Shaping a nanobody against a PIN domain protein

The starting design is a nanobody that settles into no reliable pose on its target, a PIN domain-containing protein from a Cyclobacteriaceae bacterium. Every structure and binding outcome here is predicted by computer rather than measured.

Target: MEKLFLDTNLLLDFVLDRKPFSDQAERIIQLRFTHKKRLFTSALSIANVAYVVRKAGQNPFQVIAEMMDWVEIVNLTKAEFSQTIKSTFKDFEDALQFYTALEVGADVIITRDLKDFSSSSIPVNSPTQYLRTIKE

Starting nanobody: QVQLQESGGGLVQPGGSLRLSCAASGSIDNVWKTGWYRQTPGNQRELVATIFIVGNTRYADSLKGRFTISRENAENTVYLQMNSLKPEDTAIYYCKYEFLRGVYGLDIYWGQGTQVTVSS

Backbone model:
């Protein structure tokens, strides 16, 4: 089964219904059911979602509990930080997310911010780009 | 081939509560999301609440904390619990079901609507 690593903004687009991006975020999540894709994100992304949804007036405990039903959370360990420190990425958080995606064996990173992952050896697609590759 | 039956509307005093229900009949595999919308005369339907098959919920900002959407999968029924009702909640309430159809498609079904009237 293909493993999709979802960045923080895709999760927020869905949870907070951020137009015009939320429709495509929904379609990515639907692939878990229609195409048996496995959806992953980092523990860092989950913490960021919790922070943002609280500031938006939602209950982060409820939101994260609901999200755990459909996205698999990848832990952050010292190994990811060590790899990040040695990386050629310009942004520390982007590198950390990349090495988390590597740890789980992700086949693709799904993000609206393609340039943030320009150093990635894992294929990086926007939601729109990835959805164009889906047959049927 | 899917039919929706709403119930639970009616007249209620300000501060009161109602529970709307919407039962779907027919083939109900592949539900993606269900929800409630409302409409006042001369206005477009507006979102009240949505619940996704994956459990996530959405609510209109103005309804924060007063309304709760829930689903009973065994009966294929979606509920809207409406508390602390105000006159501005007076509207026709419609349930909506969206079913997955292939990669890019959704089949959308609407109920016929149930009237909610909040007045003293």
């Amino acid at each position: 089964m293909e493993k999709l690593f979802l960045d923080t903004n895709l999760l927020l687009d869905f949870v907070l219904d951020r137009k015009p991006f939320s429709d495509q975020a929904e379609r990515i999540i639907q692939l878990r059911f229609t195409h048996k894709k496995r959806l992953f994100t980092s523990a860092l992304s989950i913490a960021n979602v919790a922070y943002v949804v609280r500031k938006a007036g939602q209950n982060p405990f409820q939101v994260i509990a609901e999200m755990m039903d459909w996205v698999e959370i990848v832990n952050l360990t010292k190994a990811e930080f060590s790899q990040t420190i040695k990386s050629t990425f310009k942004d520390f958080e982007d590198a950390l997310q990349f090495y988390t995606a590597l740890e789980v064996g992700a086949d693709v990173i799904i993000t609206r911010d393609l340039k943030d992952f320009s150093s990635s050896s894992i294929p990086v697609n926007s939601p729109t780009q990835y959805l164009r590759t889906i047959k049927e | 081939q899917v039919q929706l039956q709403e119930s639970g509307g009616g007249l209620v005093q300000p501060g009161g509560s109602l529970r709307l229900s919407c039962a779907a009949s027919g083939s109900i595999d592949n539900v993606w999301k269900t929800g409630w919308y409302r409409q006042t005369p001369g206005n477009q339907r507006e979102l009240v609440a949505t619940i996704f098959i994956v459990g996530n919920t959405r609510y209109a900002d103005s309804l924060k904390g007063r309304f709760t959407i829930s689903r009973e999968n065994a009966e294929n029924t979606v509920y809207l619990q409406m508390n602390s009702l105000k006159p501005e909640d007076t509207a026709i309430y419609y349930c909506k079901y969206e079913f997955l159809r292939g990669v890019y498609g959704l089949d959308i079904y609407w109920g016929q609507g149930t009237q909610v009237t909040v007045s003293s």

Residues are numbered sequentially along each chain, not by an antibody scheme. Changes are always in the binder, and each candidate is built from, and compared with, the best design so far.

1. R101→I + L106→P alters two CDR3 residues that have no defined partners yet. Predicted engagement with the target intensifies, and both changes are kept. I101 rests against target R27, while P106 finds no lasting contact. Removing a positive charge near R27 may help, as may stiffening the loop with proline.

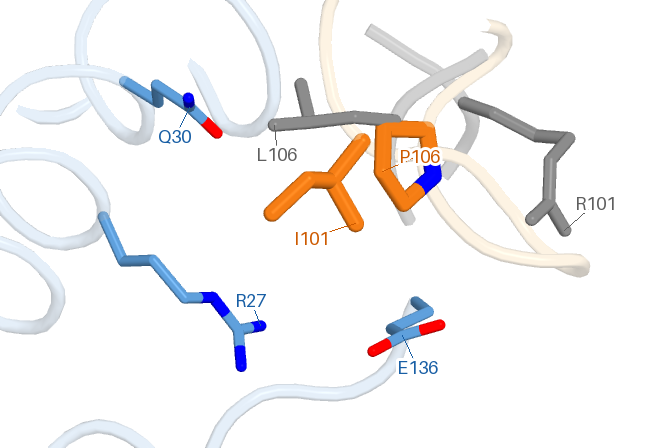
R101→I + L106→P near target R27, Q30 and E136, with old side chains gray, new ones orange and target residues blue. Each close-up shows one of several predicted models, with close polar atoms joined by dashes; a bond that most other predictions lack is treated as absent in the text.

2. F52→L + R58→K changes CDR2. F52 lies against target F14 and E26, while R58 hydrogen-bonds to the F14 backbone and forms salt bridges with target D17 and E26. This candidate is greatly impaired in predicted binding and is dropped. No reliable pose remains, perhaps because leucine lacks the broad ring and lysine cannot span both acids.

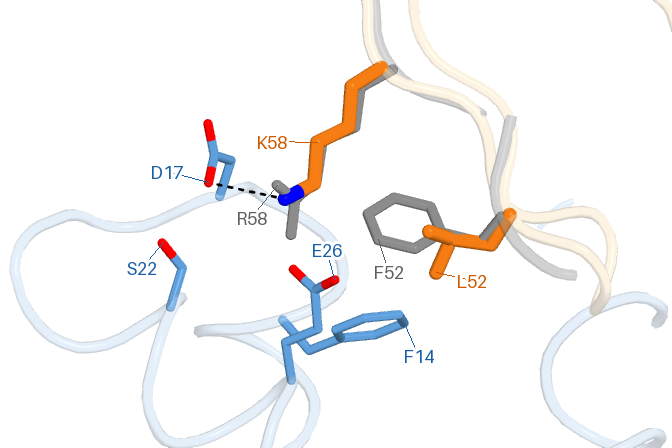
F52→L + R58→K with target F14, D17 and E26.

3. I53→L + V103→P replaces a CDR2 residue with no lasting contact and a CDR3 residue that grazes target E136. The pair helps predicted binding and is kept. L53 reaches target F33, and binder V54 gains target F14, while P103 still only brushes E136. Closer hydrophobic packing by CDR2 is a plausible reason.

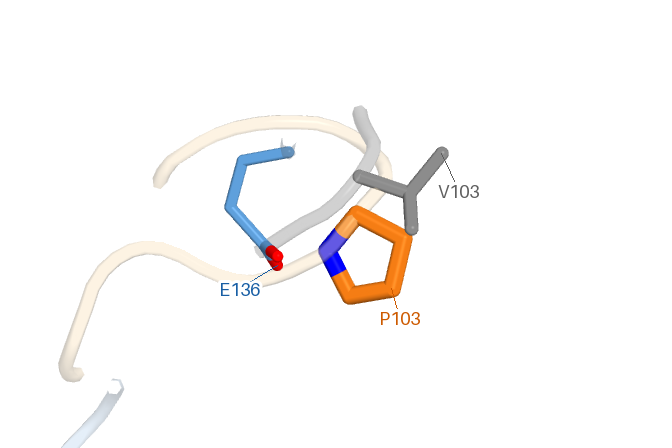
V103→P beside target E136.

4. V54→N + I101→T involves V54, nestled among target F14, F33 and W70, and I101, which touches target R27 and Q30 and hydrogen-bonds to Q30 through its backbone. Modelled engagement fades sharply, and the candidate is discarded. The pose becomes uncertain. A polar amide probably suits that aromatic patch poorly, though threonine may contribute.

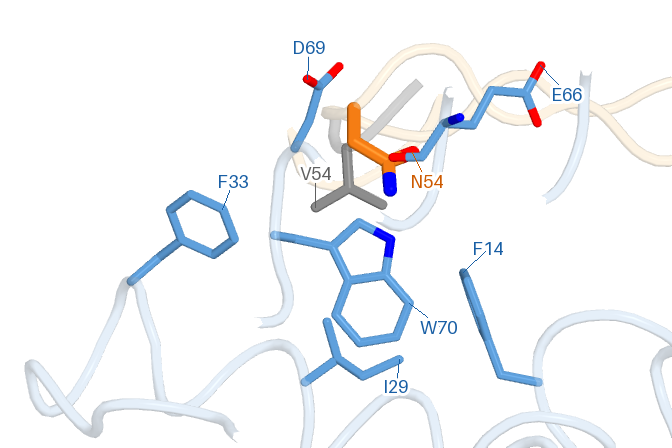
V54→N overlaid on the earlier pose, with target F14, F33 and W70.

5. G55→R + R58→H alters a CDR2 glycine that skims target E66 and the arginine bridging target D17 and E26. Predicted binding is much weaker, so neither change stays. There is no dependable pose. Histidine is short and mostly neutral, a poor substitute in salt bridges, and arginine at 55 may crowd the loop.

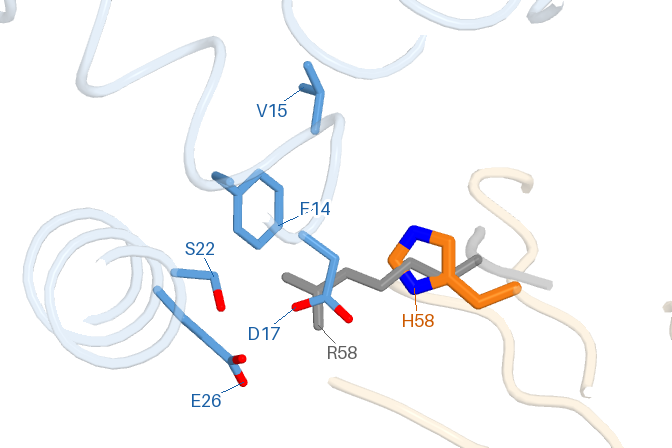
R58→H with target F14, D17 and E26.

6. L53→Q + V54→A changes the leucine on target F33 and the valine among target F14, F33 and W70. The pair badly hurts computed binding and is set aside. The binder has no settled position, plausibly because a more polar residue and a smaller one leave the aromatic patch poorly covered.

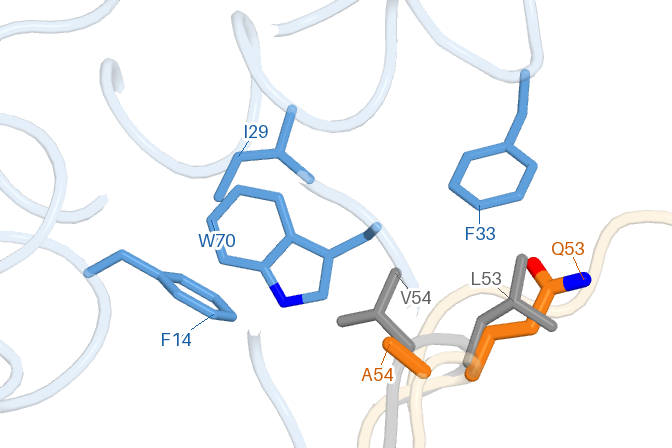
L53→Q + V54→A overlaid on the earlier pose, with target F14, F33 and W70.

7. R58→K + I101→N revisits the arginine on target F14, D17 and E26 and the isoleucine on target R27 and Q30. Predicted engagement fades, and the candidate is dropped. K58 holds F14 and D17 but loses the E26 salt bridge, while N101 only grazes Q30, without the backbone hydrogen bond. Either loss could explain the decline.

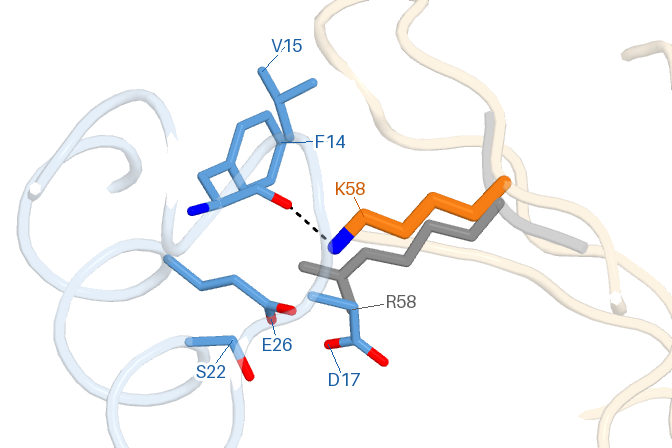
R58→K with target F14, D17 and E26.

8. L53→G + I101→S shrinks the side chains lying on target F33 and on target R27 and Q30. The binder is severely impaired in modelled binding, and both changes are discarded. No clear pose emerges. Lost packing and a more flexible CDR2 are possible causes, but the two changes cannot be separated.

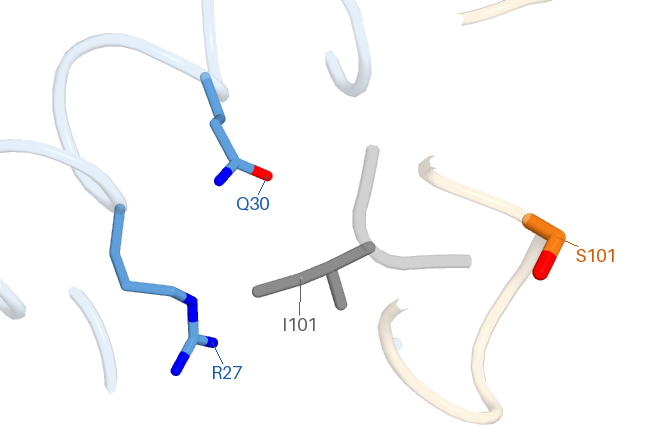
I101→S overlaid on the earlier pose, with target R27 and Q30.

9. F52→L + G102→S alters the ring against target F14 and E26 and a CDR3 glycine that brushes target E136. The pair greatly hurts predicted binding and is not kept. The pose is again unresolved. F52→L is shared with candidate 2, which casts suspicion on losing the ring, although CDR3 may also need glycine's flexibility.

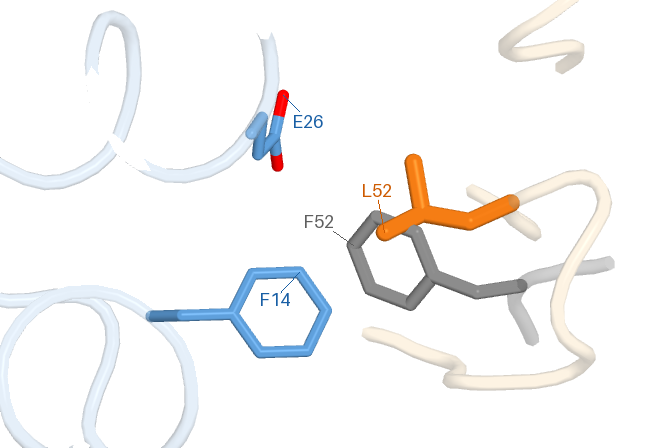
F52→L with target F14 and E26.

10. I101→A + G105→D changes the isoleucine on target R27 and Q30 and a CDR3 glycine with no lasting contact. Predicted engagement intensifies greatly, and both are carried forward. A101 keeps the backbone hydrogen bond to Q30, and binder G102 adds another. Binder P103 reaches target H35, and binder N56 meets target E66. A smaller residue at 101 may let the loop seat closer, while D105 has no steady partner, so contacts do not explain its role.

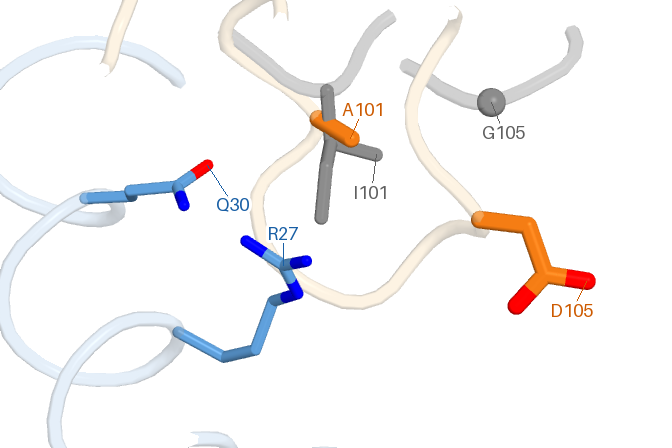
I101→A + G105→D near target R27 and Q30.

11. P103→Y + Y104→A replaces a proline now touching target H35, L131, I134 and K135, and a tyrosine lying on K135. This candidate is impaired in predicted binding and is dropped. Y103 retains only I134 and K135, and A104 just brushes target R27. The loop tip probably fits less snugly against the target's C-terminal end.

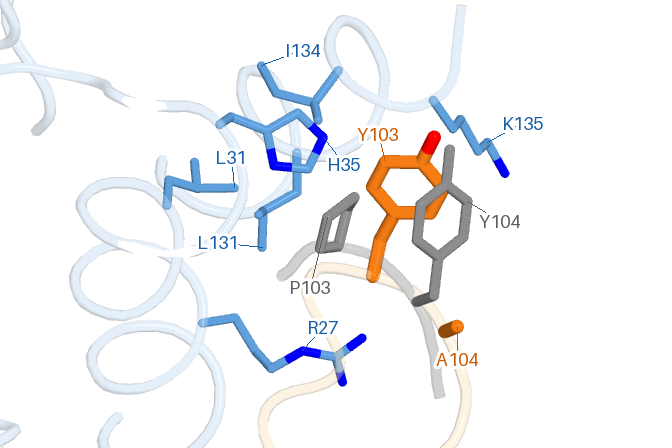
P103→Y + Y104→A with target H35, L131, I134 and K135.

12. W32→F + F52→Y swaps two aromatics. W32, in CDR1, hydrogen-bonds to target E26 and lies along E26, I29 and Q30, while F52 touches target F14 and E26. The pair hurts computed binding severely and is discarded. No reliable pose survives. Phenylalanine lacks tryptophan's hydrogen-bond donor, and tyrosine's hydroxyl may not fit.

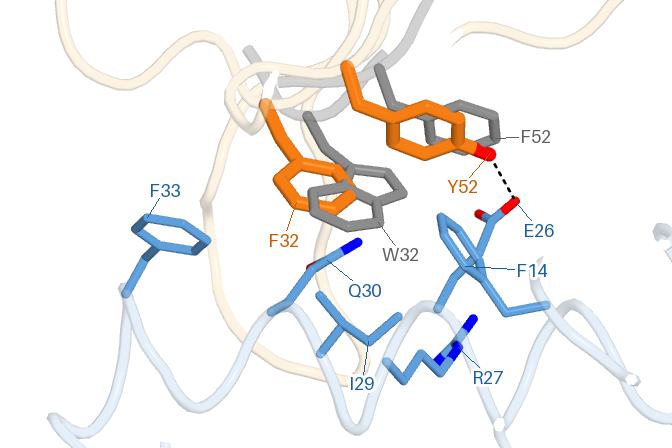
W32→F + F52→Y with target F14, E26, I29 and Q30.

13. L100→Q + A101→G changes a CDR3 leucine spanning target Q30, F33 and T34, and the alanine whose backbone bonds to Q30. Modelled engagement fades steeply, so neither is kept. G101 preserves that bond, but Q100 touches only T34, and binder P103 loses target K135. Weaker hydrophobic packing and a looser loop are likely explanations.

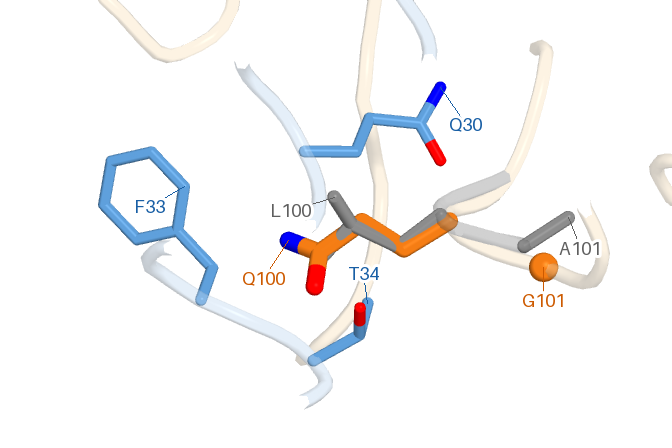
L100→Q + A101→G with target Q30, F33 and T34.

14. F52→V + G102→R alters the ring on target F14 and E26 and the glycine whose backbone bonds to target Q30. Predicted binding is far weaker, and the candidate is set aside. Its placement is uncertain. Valine probably leaves a gap, and arginine may obstruct the backbone's close approach.

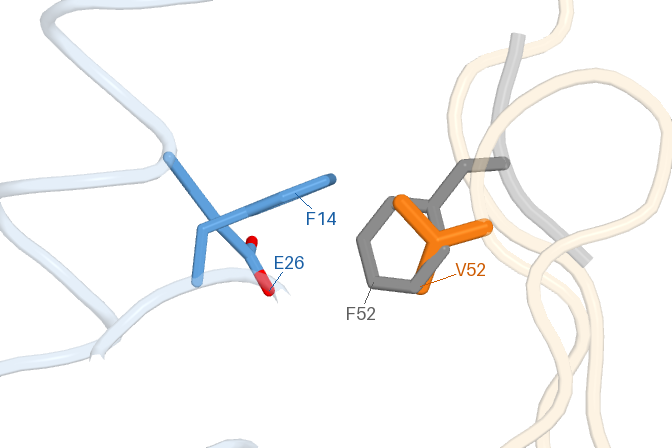
F52→V with target F14 and E26.

15. V54→M + N56→W replaces the valine on target F14, F33 and W70, and a CDR2 asparagine that touches target F14 and hydrogen-bonds to target E66. The pair helps predicted binding and is kept. M54 retains the aromatic partners, while W56 gives up the hydrogen bond and spreads over target F14, V15, V63, E66 and M67. Burying more hydrophobic surface probably outweighs the lost bond.

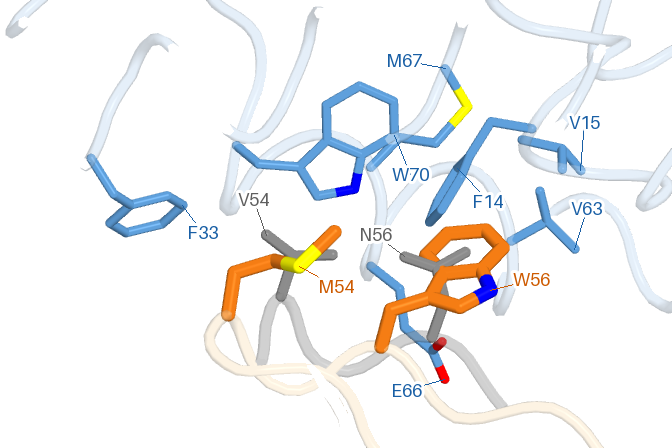
V54→M + N56→W with target F14, V15, F33, V63, M67 and W70.

16. F52→K + D105→Q changes the ring on target F14 and E26 and an aspartate that now grazes target R27. Computed engagement fades drastically, and both are dropped. The model finds no settled pose. Lysine might complement E26 but cannot supply a flat face for F14, and losing the negative charge near R27 may also matter.

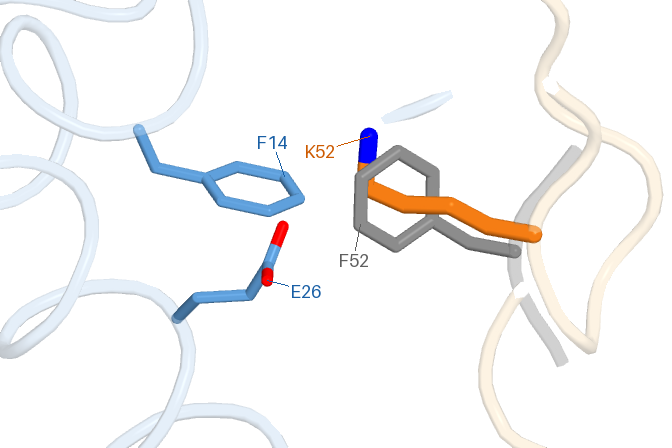
F52→K with target F14 and E26.

17. L53→G + A101→H alters the leucine on target F33 and the alanine backbone-bonded to target Q30. The binder is greatly impaired in predicted binding, and neither change stays. Both new residues lack steady contacts. Elsewhere, binder W32, R58 and L100 lose target I29, E26 and F33, respectively. A gap at 53 and crowding at 101 may together shift the whole interface.

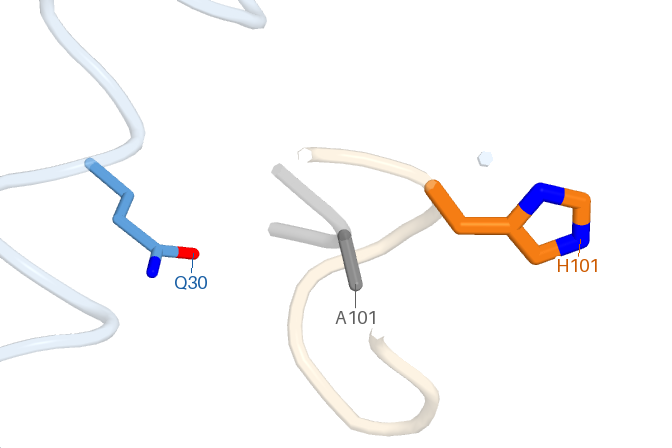
A101→H beside target Q30.

The best design overall is candidate 15, which has a confidently modelled interface and far better predicted binding than the start. It carries I53→L, V54→M, N56→W, R101→A, V103→P, G105→D and L106→P.

Final nanobody: QVQLQESGGGLVQPGGSLRLSCAASGSIDNVWKTGWYRQTPGNQRELVATIFLMGWTRYADSLKGRFTISRENAENTVYLQMNSLKPEDTAIYYCKYEFLAGPYDPDIYWGQGTQVTVSS

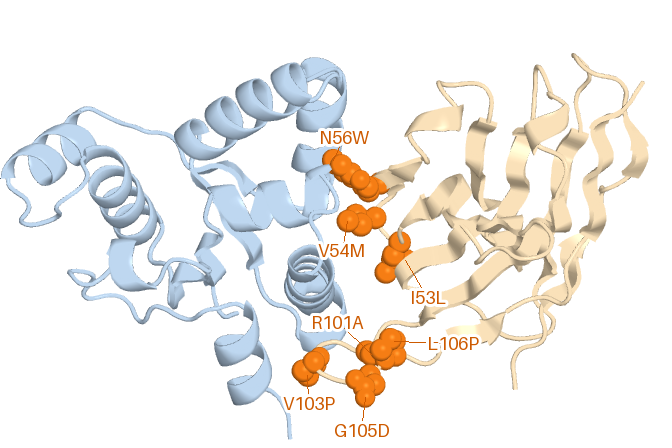
The whole final complex, with the target pale blue, the binder pale orange and side chains that differ from the start as orange spheres.

Because changes come in pairs, lessons about single positions remain inferences. The predictions favor hydrophobic cover for the target's F14, F33 and W70 patch, supplied by binder F52, L53, M54 and L100, with a large aromatic at 56 extending to target V15, V63 and M67. They also favor partners for the target's acids: binder R58 bridges D17 and E26, while binder W32 hydrogen-bonds to E26 and binder K33 forms a salt bridge with it. Binder E98 remains a possible source of repulsion near E26.

In CDR3, the predictions favor compact A101 and G102, whose backbones bond to target Q30. P103 and Y104 follow, bonding through their backbones to target R27 and between them covering target L131, I134 and K135. Modelled binding falls in every candidate that replaces F52 or R58, puts polar residues or glycine at 53, 54 or 100, or adds a side chain at 102, so these are the changes to avoid.